Side-chain swaps in a minibinder for O-succinylhomoserine sulfhydrylase

The target is O-succinylhomoserine sulfhydrylase from Actinomycetes.

Target sequence: MPSYRVTVDILDVRAGVQPQDVLPAAESILARTHQVEDRLLDVAHATSSRPQPQLHLRFLVPATERGTEDAEAKAVAGVLVDDLDEFARCGRWELRRGPGRSWRLMAAGIALSEQ

Starting binder sequence: SDVRVQFFIDLEEAEEVGKEGEEALREFFRNAYNSTMAEYRRKAPGASEEEIRETEELLRELLGAFMEEVLRSQ

Here is the predicted structure of the unmutated complex.
């Protein structure tokens, strides 16, 4: 069964939301429709001087005879970022596909919102 | 609440476009940039000049990095 990893840069946390609740929210959004295998919050340094929180989630999309799993995974990443906006202002996201040690970058995007 | 535009690049599609040549790939990314900025302006008509400039810079940087990745994969 194909495995995918989505990473999402977190630019800010919405008013009234606790920072520690963002990752569980992201997991809950994905888990509504797909099996979530792993989740991690990491801190990444961009080229700027400020640390950037980054979510990592791994999820499964069943392969189909028509080979639609990659397109589905791309849609899932977009929905995740859209739905997560209620909890946090998201930025750049990336979607990769396994197997194992070789995670191929498949798509990337960015959420653009009024600041 | 915030106005949102989500943009993404299907890098598999970009790689296929790149097989037709570097100029085709540049046009692909230019179209993606222009389309995204047009949508941003429609959905954020009150955005300040500073907000627009920052968004343009961010998008150019992101798409430039993706184009370089595709070119290296050719």
């Amino acid at each position: 069964m194909p495995s995918y990893r989505v990473t999402v840069d977190i630019l800010d946390v919405r008013a009234g939301v606790q920072p520690q609740d963002v990752l569980p929210a992201a997991e809950s959004i994905l888990a509504r429709t797909h099996q979530v295998e792993d989740r991690l919050l990491d801190v990444a340094h961009a080229t700027s001087s400020r640390p950037q929180p980054q979510l990592h989630l791994r999820f499964l999309v069943p392969a189909t005879e028509r080979g639609t799993e990659d397109a589905e995974a791309k849609a899932v990443a977009g929905v995740l970022v859209d739905d997560l906006d209620e909890f946090a202002r998201c930025g750049r996201w990336e979607l990769r596909r396994g197997p194992g040690r070789s995670w191929r970058l498949m798509a990337a995007g960015i959420a653009l919102s009024e600041q | 609440s915030d106005v949102r535009v989500q943009f993404f690049i299907d890098l598999e599609e970009a790689e296929e476009v790149g097989k037709e040549g570097e100029e085709a790939l540049r046009e692909f990314f230019r179209n993606a940039y222009n389309s995204t900025m047009a949508e941003y302006r429609r959905k954020a008509p009150g955005a300040s000049e500073e907000e627009i400039r920052e968004t343009e810079e961010l998008l150019r940087e992101l798409l430039g990095a993706f184009m370089e990745e595709v070119l290296r994969s050719q």

All structures and outcomes here are computational predictions, not experimental measurements.

1. The first swap is E51H, in the binder's third helix, where Glu51 only grazes target Glu114 and Gln115. The predicted affinity roughly equals that of the starting design, which remains the baseline. His51 lies against Glu114 and hydrogen-bonds to the backbone of target Ser113, but these contacts with the target's tail apparently add little.

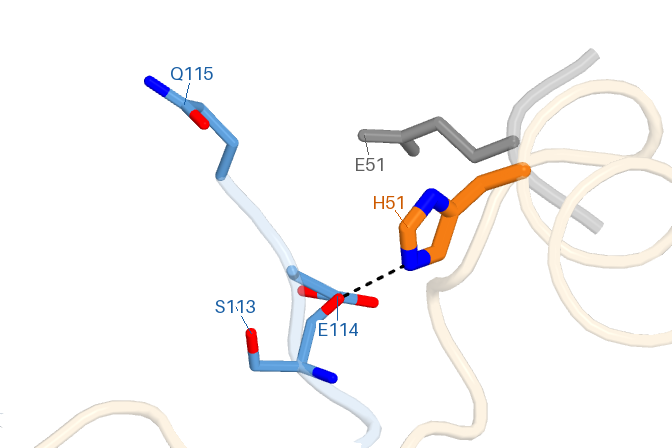
E51H beside target Ser113, Glu114 and Gln115, with the old side chain in gray, the new one in orange and target residues in blue. These views use one predicted model apiece and draw its polar contacts as dashes; some don't hold up in repeat predictions, and the text doesn't count them.

2. Q6F/I9G changes the binder's strand. Gln6 touches target Gly78 and Val81 and hydrogen-bonds to Asp82, Trp93 and the Gly78 backbone, while binder Ile9 pairs its backbone with target Ala108. With these swaps, the binder is predicted to bind more loosely. No reliable pose emerges, but phenylalanine cannot make glutamine's side-chain hydrogen bonds, and glycine may make the strand too flexible.

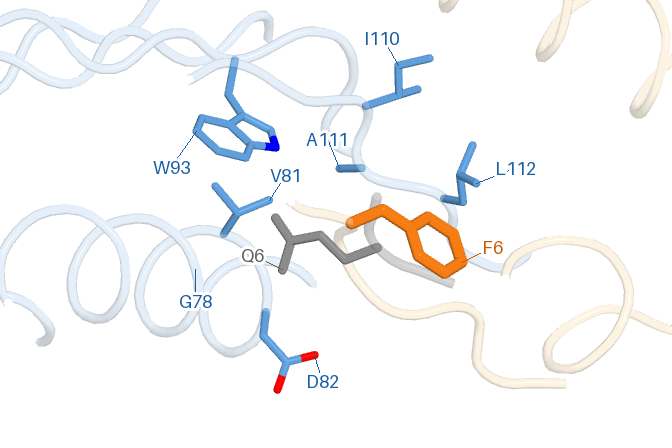
Q6F with nearby target residues, including Gly78, Val81, Asp82 and Trp93.

3. F8Y/L58F alters the strand's Phe8, which rests on target Trp93, and the third helix's Leu58, which meets target Ile110. For this variant, predicted affinity falls relative to the baseline. The binder's placement is uncertain. Either the added hydroxyl or the bulkier ring could fit poorly in a nonpolar contact.

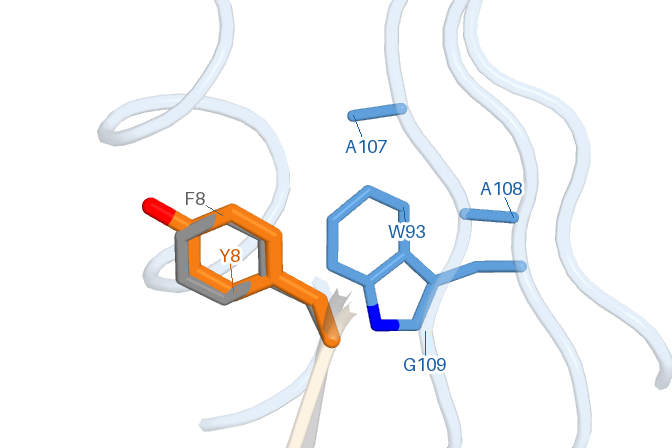
F8Y near target Trp93, Ala107, Ala108 and Gly109.

4. Q6H/F7V replaces binder Gln6, with its hydrogen bonds to target Gly78, Asp82 and Trp93, and binder Phe7, which both packs and pairs backbones with target Ile110. The computed affinity trails that of the baseline. There is no dependable model of the complex, though histidine may not reach glutamine's partners, and valine offers less packing surface.

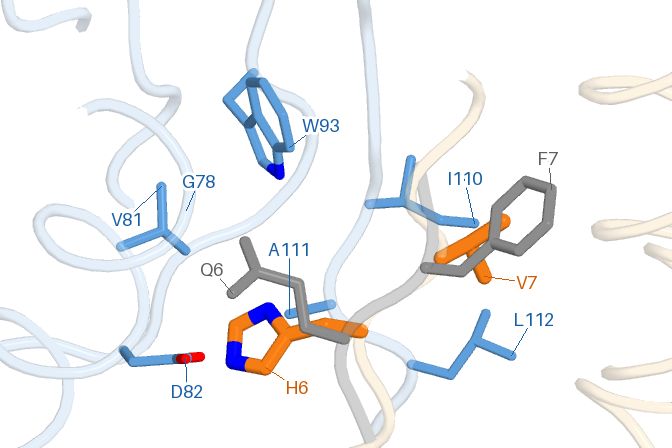
Q6H/F7V among target residues including Gly78, Asp82, Trp93 and Ile110.

5. D10L/E51D changes the strand's Asp10, which forms a salt bridge with target Lys74, and binder Glu51, which brushes the target's tail. Once both swaps are made, the binder is expected to hold the target more loosely. The pose is unresolved. Leucine cannot pair with lysine's charge, a plausible cause, although the swap is not tested alone.

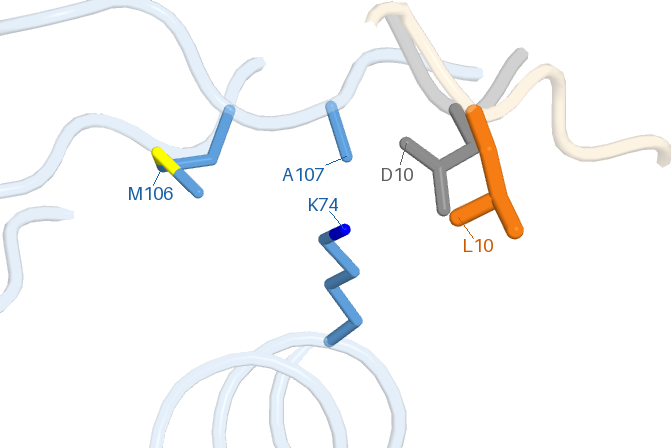
D10L beside target Lys74, Met106 and Ala107.

6. Q6V/F8Y changes two binder residues that meet target Trp93, Gln6 through a hydrogen bond and Phe8 through packing. Predicted affinity drops below the baseline. The model cannot place this binder with confidence. Valine is short and nonpolar, so losing glutamine's hydrogen bonds may matter, but Tyr8, also present in trial 3, is an equally fair suspect.

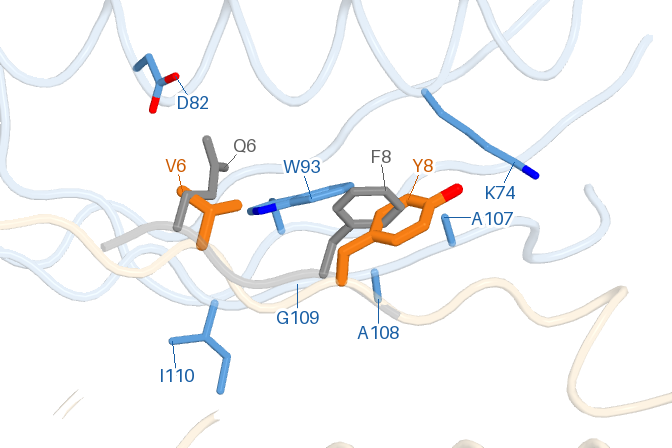
Q6V/F8Y with target residues including Lys74, Asp82 and Trp93.

7. I9F/E61D involves the strand's Ile9, backbone-bonded to target Ala108, and the third helix's Glu61, which has no consistent target contact. The predicted affinity exceeds that of the baseline, and both swaps carry forward. Phe9 keeps the backbone bond, Asp61 just reaches target Arg92, and binder Phe8 takes over from Asp10 in packing against target Lys74. These small shifts do not clearly explain the gain.

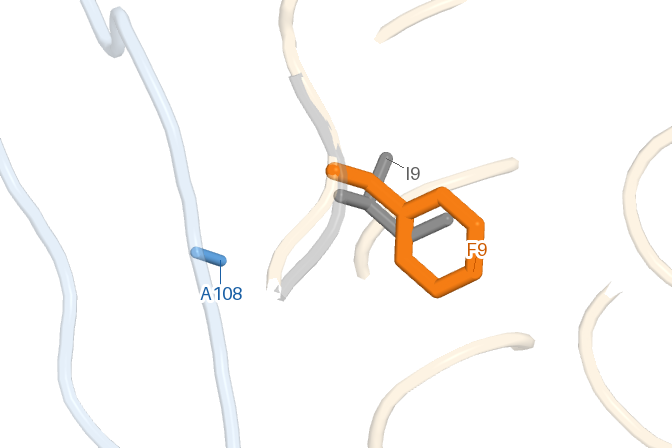
I9F beside target Ala108.

8. L11M/F66W changes two binder helices. Leu11, in the first, touches target Leu105 and Met106 and shares a backbone hydrogen bond with the latter; Phe66, in the third, touches target Leu105 and Ala108. With both swaps, the binder is predicted to bind far more tightly, and this becomes the baseline. Met11 keeps leucine's contacts. Trp66 spreads over target Arg92, Ala108 and Gly109 and hydrogen-bonds to Glu94. Its larger ring, with an NH donor, probably suits this partly polar patch, although contacts also shift elsewhere, with binder Gln6 losing some of its hydrogen bonds.

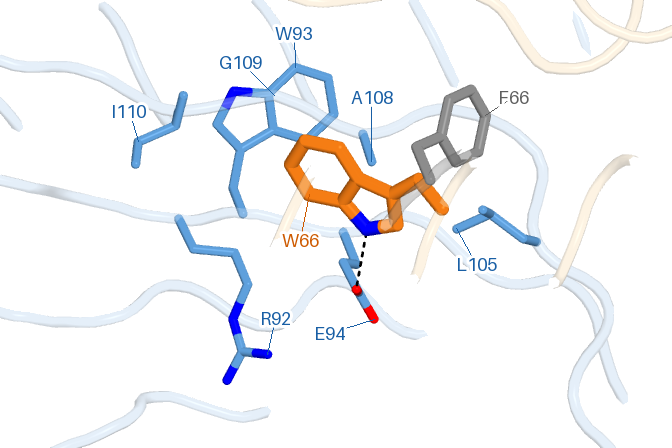
F66W among target residues including Arg92, Glu94, Leu105, Ala108 and Gly109.

9. F9I restores the original residue to the binder's strand, where Phe9 now both packs and pairs backbones with target Ala108. Modelled affinity rises, and the swap joins the baseline. Ile9 retains only the backbone bond, but binder Gln6 regains target Val81 and Trp93, and binder Phe7 again lies against target Ile110. Beta-branched isoleucine favors strands and may seat its neighbors better. The gain in trial 7 might therefore come from E61D, or the preference at position 9 may depend on its surroundings.

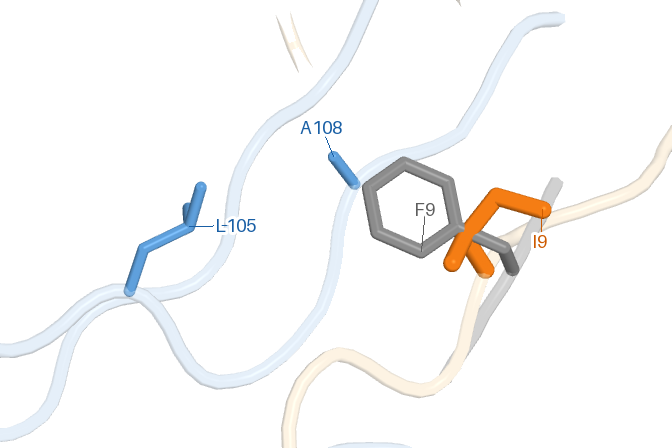
F9I near target Leu105 and Ala108.

10. W66F changes binder Trp66, which in this baseline covers target Arg92, Ala108 and Gly109. The predicted affinity trails the baseline by a wide margin, so tryptophan stays. Phe66 reaches Arg92 and Ala108 but not Gly109. This single swap isolates the value of tryptophan, likely its broader surface and perhaps its ability to donate a hydrogen bond, though the bond to target Glu94 is absent from this baseline's model.

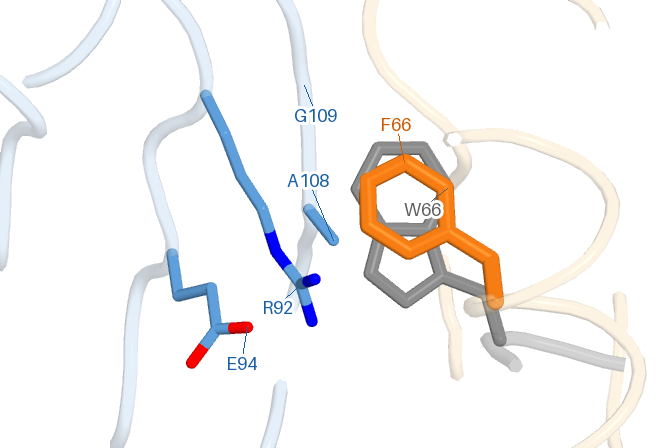
W66F with target Arg92, Glu94, Ala108 and Gly109.

11. F7S/Y40T replaces the strand's Phe7, which lies on target Ile110, and the second helix's Tyr40, which skims target Leu112. Once these are swapped, the binder is predicted to bind more loosely. Ser7 keeps the backbone bond to Ile110 but loses the packing, while Thr40 still skims Leu112. The lost hydrophobic contact is the likelier cause, though removing either ring could also unsettle the binder's fold.

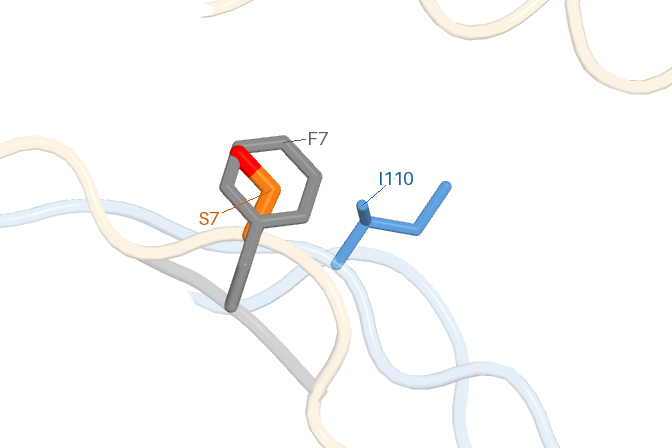
F7S beside target Ile110.

12. D2R/F7L changes Asp2, in the binder's opening loop and salt-bridged to target Arg14, along with Phe7 over target Ile110. For this variant, computed affinity rises, and both swaps enter the baseline. Arg2 gives up the salt bridge, but its backbone hydrogen-bonds to target Asp85 and Glu114, and it nestles against the latter. Leu7 preserves both packing and backbone pairing with Ile110, so a ring seems unnecessary there. A better-seated loop may explain the gain, but neither swap is isolated.

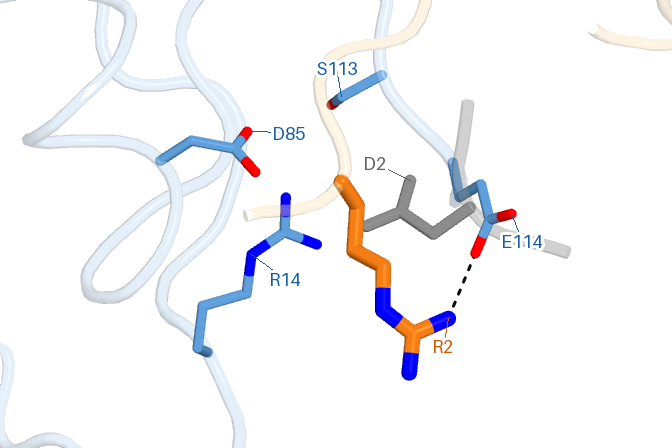
D2R, with the old binder laid onto the new pose, near target Arg14, Asp85, Ser113 and Glu114.

13. I9D/L59Y alters the strand's Ile9, paired with target Ala108, and the third helix's Leu59, which touches target Leu112. The predicted affinity falls far short of the baseline. No trustworthy pose is available. Aspartate is a poor strand former and may bring charge into a sheltered spot, while tyrosine could crowd Leu112.

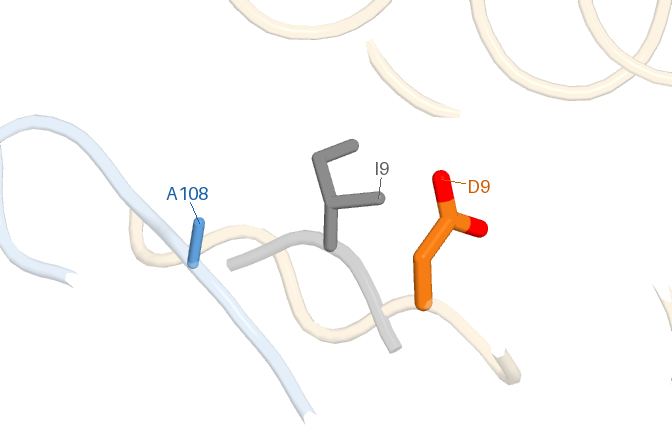
I9D beside target Ala108.

14. E12D/L58M changes the first helix's Glu12 and the third helix's Leu58. Glu12 forms salt bridges with target Lys74 and Arg104, leans on Arg104 and Met106, and sits near the like-charged Asp70; Leu58 touches target Ile110. With these swaps, the binder is predicted to bind about as before, and the baseline stands. Asp12 keeps both bridges while losing the packing, and Met58 still meets Ile110. Charge at position 12 and hydrophobicity at 58 may matter more than exact length.

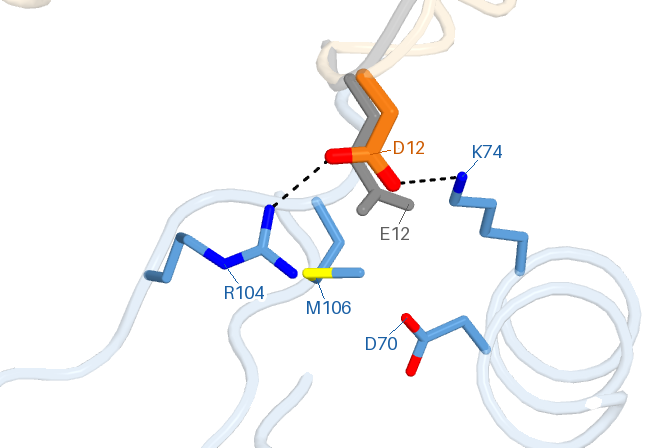
E12D among target Asp70, Lys74, Arg104 and Met106.

15. M11Y/E15D lies in the binder's first helix, where Met11 contacts target Leu105, Met106 and Ala107, and Glu15 forms a salt bridge with target Arg104. Predicted affinity declines relative to the baseline. Tyr11 keeps methionine's contacts, but Asp15 has no stable partner, and binder Trp66 loses touch with target Arg92. The shorter acid may contribute, yet the Glu15 bridge also disappears in trial 14 without a net cost, so the bulk of tyrosine could matter too.

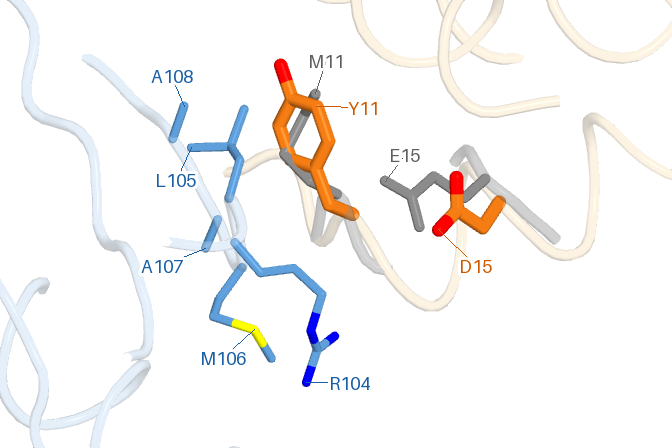
M11Y/E15D along the target stretch from Arg104 to Ala108.

16. V3Y/W66Y replaces the opening loop's Val3, which touches target Asp85 and Ala111, and binder Trp66, which covers target Arg92, Ala108 and Gly109 and hydrogen-bonds to Glu94. The predicted affinity about equals that of the baseline, which is retained. Tyr3 moves to target Leu112, Ser113 and Glu114. Tyr66 keeps the Glu94 bond and rests against target Glu94, Leu105 and Ala108. Set beside trial 10, this suggests that position 66 benefits from a ring with a hydrogen-bond donor, although Tyr3 could be masking a loss.

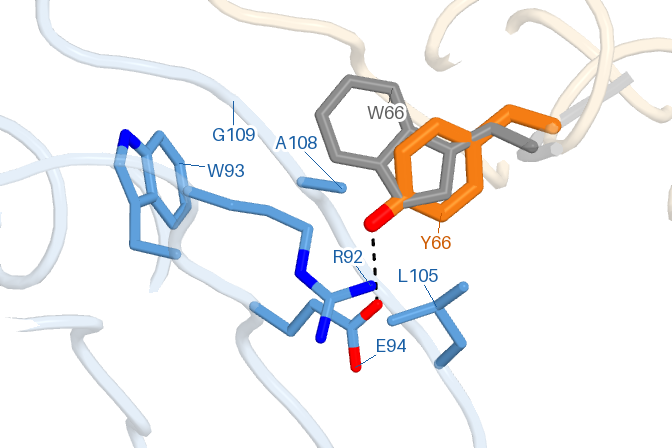
W66Y with target residues including Arg92, Glu94, Leu105 and Ala108.

The best design overall is the baseline from trial 12. It carries D2R/F7L/L11M/E61D/F66W relative to the start and is predicted to bind far more tightly, with a confidently modelled interface.

Final binder sequence: SRVRVQLFIDMEEAEEVGKEGEEALREFFRNAYNSTMAEYRRKAPGASEEEIRETEELLRDLLGAWMEEVLRSQ

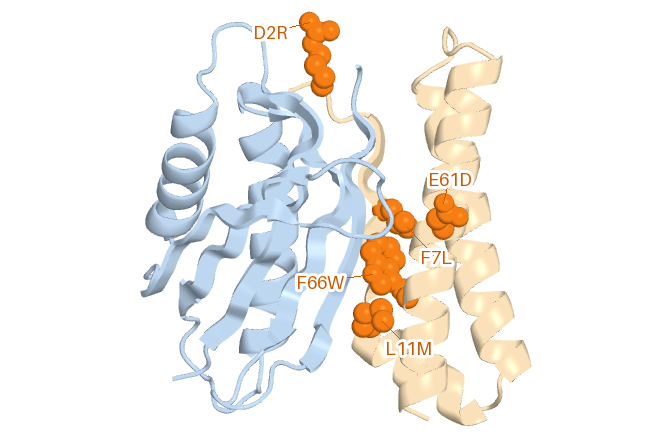
The whole final complex, with the target in pale blue, the binder in pale orange and side chains that differ from the start as orange spheres.

Against this target, the predictions favor a binder whose backbone, from position 4 to 11, pairs with target Leu112, Ile110, Ala108 and Met106. Along that stretch they favor polar Gln6 facing target Asp82 and Trp93, leucine or phenylalanine at position 7 over target Ile110, Phe8 against target Trp93, and strand-forming Ile9. Methionine at position 11 fits beside target Leu105 and Met106, while acids at 10 and 12 complement target Lys74 and Arg104. In the binder's third helix, leucines 58, 59 and 62 cover target Ile110 and Leu112. The clearest single preference is for tryptophan over phenylalanine at binder position 66, near target Arg92 and Glu94, with tyrosine a possible alternative.

The predictions disfavor variants that replace binder Gln6, shrink position 7 to serine or valine, put glycine or aspartate at 9, remove the charge at 10, or introduce tyrosine at 8, 11 or 59 or phenylalanine at 58. Each of those swaps comes paired with another, so they are grounds for caution rather than firm rules.